Substitutions in a minibinder directed at a release factor glutamine methyltransferase

The binder covered a surface of helices, loops and parts of strands on the release factor glutamine methyltransferase from Planococcaceae. This surface was rich in acidic side chains, with polar, basic and hydrophobic residues among them.

Target sequence: MKAQFKHVQEALSWASSYLQDNAREPMAAKFYLQDLLGWSSSDLMMKQFDPLTEEFMERFVAGVHKIAEGTPYQYVSGFAEFYGRPFQVTPDVLIPRPETEELIEQILRRKEEIFGAKSVRIVDIGTGSGCIAITLKCELPEADVTTVDISREAIQVAKQNATNLQADVTFLEGDMTAPIKGKKWDIFVSNPPYIADVEKQQMNDVVLDHEPHLALFAEEDGLYFYKKMIEKLPELLAERALVAFEIGYLQGPAVKGFLEAALPKATVEVVQDLNGRDRMVFATL

The binder was a 66-residue helical protein that met the target mainly through its third helix, with further contacts from its second.

Starting binder sequence: MNFYELFRGLDNKEFREALQEIVEEVKEEVSEEDLESEKERYRVLRLSVERTRRDAHRLRYKIKNE

None of these binders was made or assayed, and all structures and effects on binding were predictions. Each variant was built from and compared with the parent, meaning the best design up to that point. All substitutions were in the binder.

The L to E substitution at position 59 changed a residue of the third helix that had no persistent contact with the target. It was predicted to be beneficial, and the variant became the parent. The glutamate found no lasting partner in this model either, so the contacts did not explain the gain.

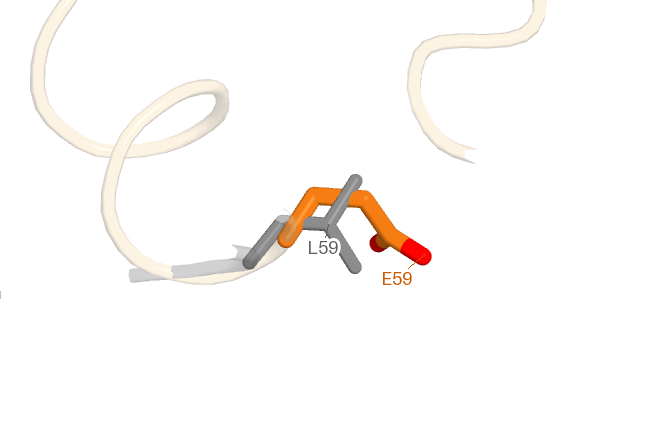
L to E at position 59, with the old side chain in gray and the new in orange; target residues, blue in close-ups, were too distant to be drawn here. Only one of the repeated predictions is pictured each time, with dashes for its possible hydrogen bonds; the description keeps to bonds found in a majority of the models.

In the second helix, V23 rested against target L274. Introducing V to L at position 23 greatly lowered the predicted affinity, and the parent was kept. The variant could not be placed reliably on the target. The longer side chain may have fitted poorly in this particular sequence, but there were no dependable contacts against which to check that idea.

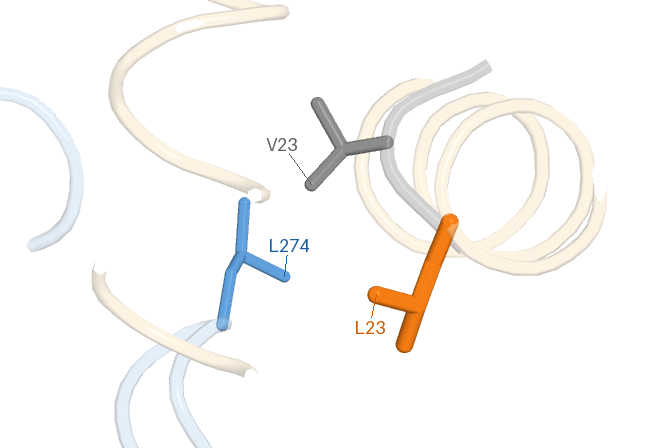
V to L at position 23 beside target L274, with the variant superimposed on the parent's pose.

The R to T substitution at position 53 replaced an arginine of the third helix that formed salt bridges with target E101 and E105. With threonine introduced, the computed affinity fell sharply, and the substitution was dropped. No well-defined binding mode remained. A short, neutral side chain probably could neither reach these glutamates nor offset their charge.

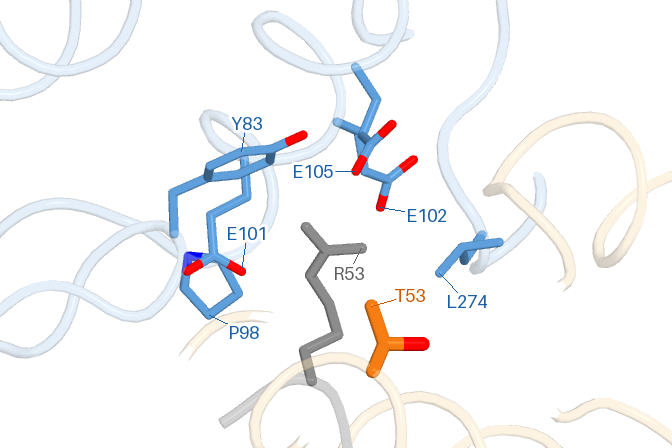
R to T at position 53, with target residues including E101, E102 and E105.

Nearby in the same helix, R51 lay against target F31 and close to the like charge of target K30. The variant with R to Q at position 51 was expected to bind more tightly than the parent, and it was carried forward. Glutamine touched target M27 and F31 and formed hydrogen bonds with target K30, Q34 and S41. Binder R54 also gained a hydrogen bond to the backbone of target F31, while binder L45 eased away from target N275. The neutral amide likely relieved repulsion while satisfying the surrounding polar groups.

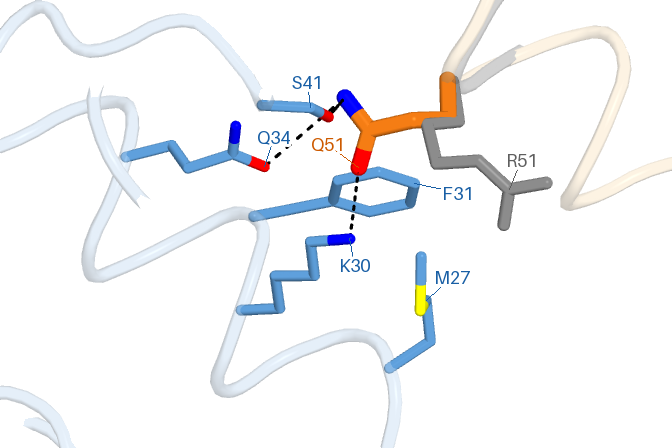
R to Q at position 51 among target M27, K30, F31, Q34 and S41.

The R to K substitution at position 43, earlier in the third helix, altered the residue that formed a salt bridge with target E25. Once lysine was in the sequence, the predicted affinity was lower, so arginine was retained. The salt bridge survived, and binder L45 regained contact with target N275, but binder R46 and Y61 lost their contacts with target N275 and G84, respectively. Charge alone seemed insufficient here, perhaps because the broader guanidinium group of arginine offered better geometry.

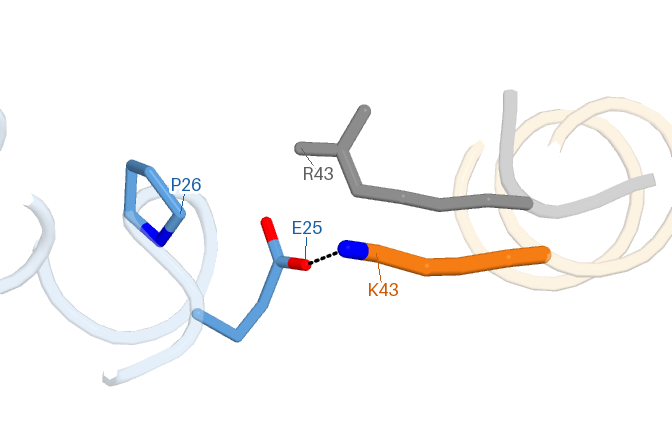
R to K at position 43 beside target E25 and P26.

One variant combined E to L at position 50 with H to F at position 57, both in the third helix. In the parent, E50 lay against target F31 and P98, and H57 against target Y83. The pair was predicted to be strongly detrimental, and neither substitution was kept. Leucine retained the same partners, while phenylalanine touched target Y83, G84 and E101. Binder R54 lost its hydrogen bond to the backbone of target F31, and binder L45 gained contact with target N275. A nonpolar ring beside a glutamate may have been costly, but the effects of the two substitutions could not be separated.

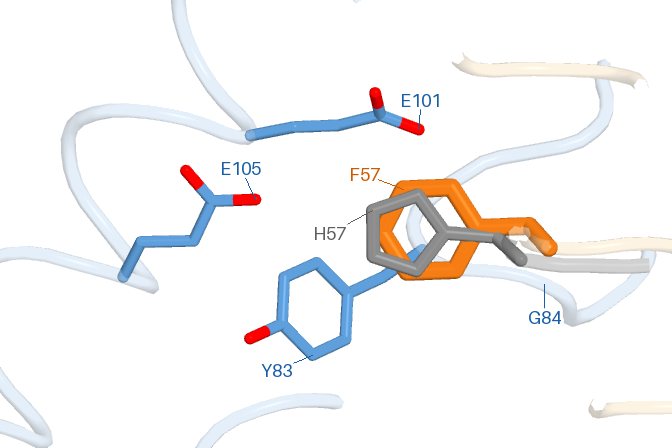
H to F at position 57 with target Y83, G84, E101 and E105.

Binder R54, in the third helix, formed a salt bridge with target D35, leaned on target F31 and hydrogen-bonded to its backbone. Introducing R to W at position 54 severely reduced the modelled affinity, and the parent stood. The complex no longer had a trustworthy arrangement. Tryptophan could not supply the salt bridge, and its rigid rings were probably hard to accommodate where a flexible chain had been.

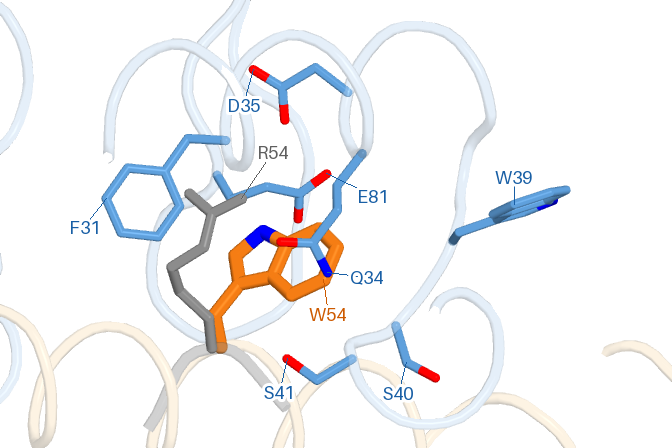
R to W at position 54, with target residues including F31, Q34 and D35.

The L to R substitution at position 45 changed a residue of the third helix that only grazed target N275. With arginine introduced, the predicted affinity fell, and leucine was retained. The new side chain was just as marginal a partner for that asparagine, but binder R46 and V49 lost their contacts with target N275 and L274, respectively. Although binder K27 gained packing against target L274, the helix may have sat less well along this target loop.

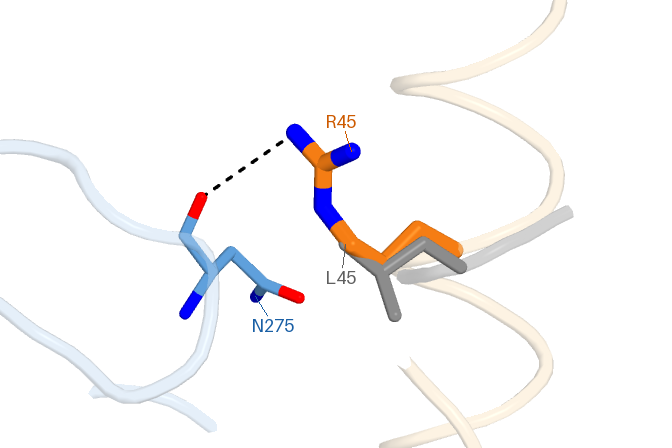
L to R at position 45 beside target N275.

In the second helix, R16 touched target E105 and formed a salt bridge with target E112. The variant with R to Y at position 16 was expected to bind about as well as the parent, which remained in place. Tyrosine gave up the salt bridge but lay against target E105 and Y83 and hydrogen-bonded to the latter. The new interactions plausibly compensated for the one lost.

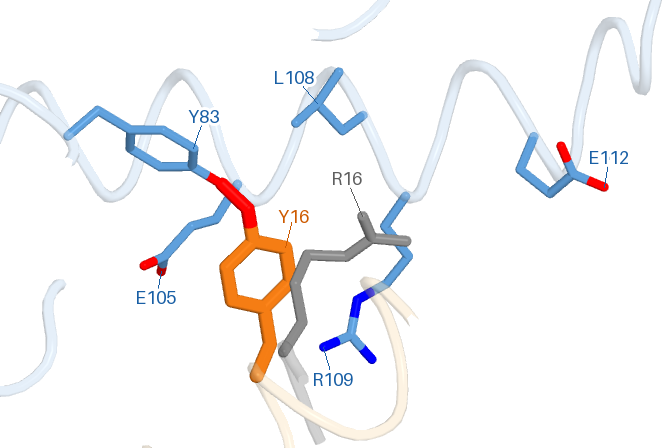
R to Y at position 16, with target residues including Y83, E105 and E112.

The V to F substitution at position 23 put an aromatic ring in place of the valine that met target L274. Once it was in the sequence, the computed affinity was much lower, and the variant was set aside. Phenylalanine still touched target L274, but binder K27 lost its hydrogen bond to that residue's backbone, and binder R53 made new contacts with target E101 and E102. The bulky ring may have shifted the binder, although these changes did not clearly account for so large a loss.

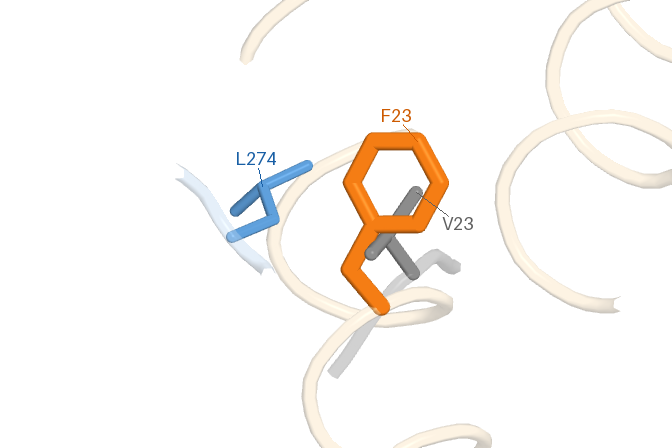
V to F at position 23 beside target L274.

The E to R substitution at position 50 reversed the charge of the side chain lying against target F31 and P98. It was predicted to be highly detrimental and was not carried forward. The binder's placement became uncertain. Despite the overall acidity of the surface, a long, positive side chain may have been unsuited to this hydrophobic spot, particularly with binder R53 and R54 a helical turn away.

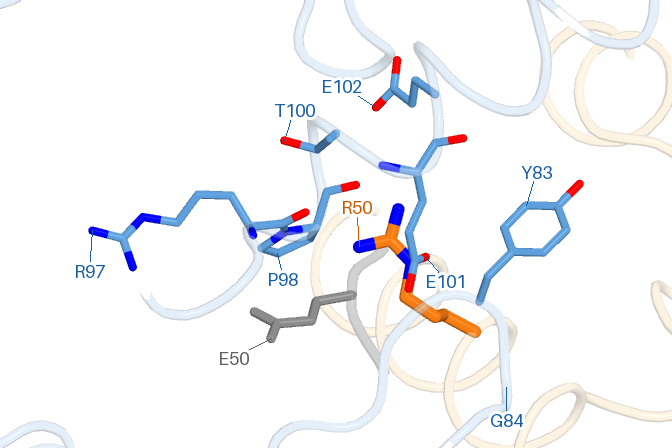
E to R at position 50, superimposed on the parent's pose, with target residues including R97, P98 and E101.

Another variant paired V to L at position 23 with Y to K at position 61. The valine had touched target L274, and the tyrosine, late in the third helix, had rested on target G84 and R85. Introducing both raised the predicted affinity, and this variant became the parent. Leucine kept the contact with target L274, and lysine hydrogen-bonded to the backbone of target G84. Elsewhere in the binder, L45, L47 and R53 gained packing, while R16, K27 and R46 lost interactions. The same leucine had been strongly unfavorable in an earlier parent, so its effect appeared to depend on context, possibly on binder Q51 or K61. Neither substitution could be credited alone.

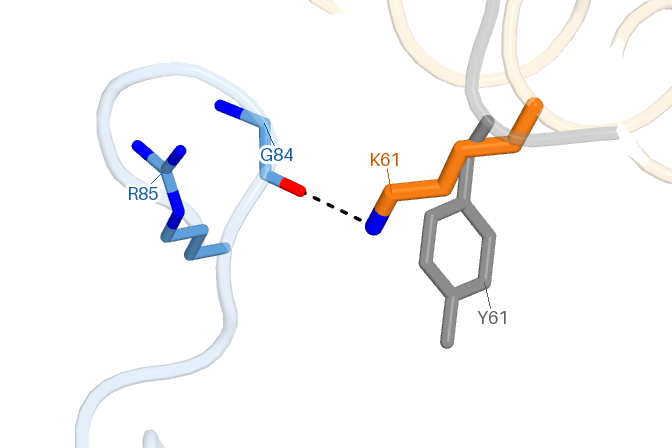
Y to K at position 61 beside target G84 and R85, with the previous binder superimposed on the new pose.

The E to M substitution at position 50 removed the charge from the residue that still lay against target F31 and P98. With methionine introduced, the modelled affinity held about steady, and the parent was kept. Methionine touched the same residues. Binder R46 gained contact with target P98, and binder R58 hydrogen-bonded to the backbone of target Q34, while binder K61 lost its bond to target G84. The result suggested that packing by a flexible side chain sufficed here without a negative charge.

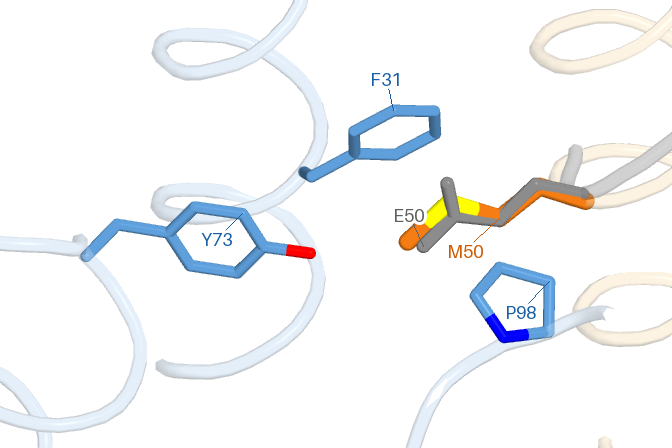
E to M at position 50 with target F31, Y73 and P98.

Within the third helix, D55 sat against target S41 and hydrogen-bonded to both its side chain and its backbone. The variant with D to P at position 55 was expected to bind far less tightly than the parent and was discarded. It yielded no dependable model of the complex. Proline lacked the carboxylate for those hydrogen bonds and, having no backbone amide hydrogen, probably also distorted the helix.

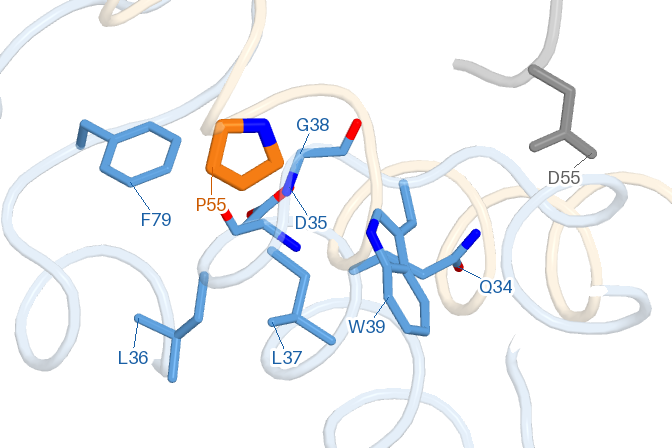
D to P at position 55, superimposed on the parent's pose, with target residues including Q34, D35 and W39.

The H to R substitution at position 57 replaced the ring that lay on target Y83 and G84. Once arginine was in the sequence, the predicted affinity was far lower, and histidine was retained. No clear bound orientation emerged. A compact, polar ring may have suited this target loop better than a long, charged chain.

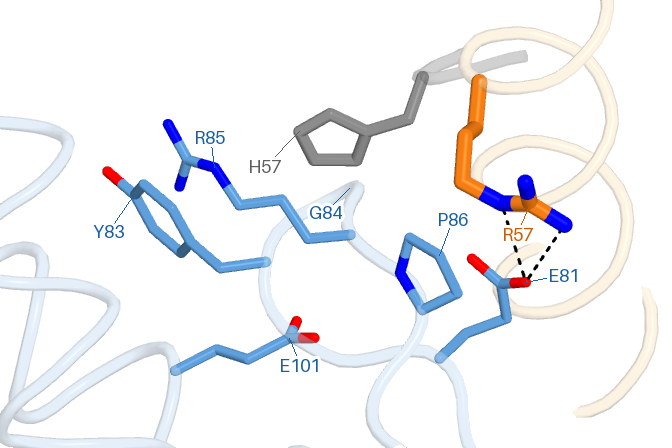
H to R at position 57, with target residues including Y83, G84 and R85.

The best design overall carried V to L at position 23, R to Q at position 51, L to E at position 59 and Y to K at position 61. It was predicted to bind far better than the starting design, and its interface was modelled with confidence. In this complex, binder E59 hydrogen-bonded to target S40, although it also lay near the like charge of target D43.

Final binder sequence: MNFYELFRGLDNKEFREALQEILEEVKEEVSEEDLESEKERYRVLRLSVEQTRRDAHRERKKIKNE

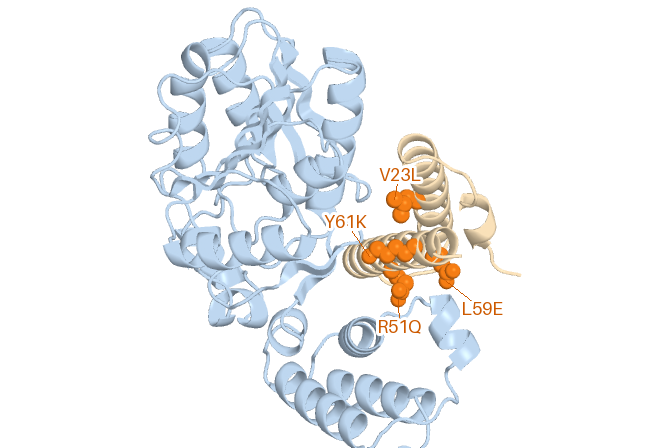
The final complex, with the target in pale blue, the binder in pale orange and the side chains that differed from the start as orange spheres.

Taken together, the predictions favored a third helix that met the target's acidic groups with arginines: binder R43 at target E25, binder R53 at target E101 and E105, and binder R54 at target D35. Binder R46, R58 and K62 also formed salt bridges but were not varied. Around target K30 and S41, the preferred binder residues were a neutral glutamine at position 51 and a hydrogen-bonding aspartate at 55. Histidine was favored at 57 and glutamate over leucine at 59, while position 50 accepted glutamate or methionine and position 16 arginine or tyrosine. Target L274 was best met by an aliphatic residue at position 23, with leucine favored only in a binder that also held Q51 and K61. The predictions argued against arginine at binder positions 45, 50, 51 and 57, large aromatic rings at 23 and 54, lysine at 43, threonine at 53 and proline at 55. Even on this acidic surface, the predicted value of a positive charge depended on its immediate neighbors.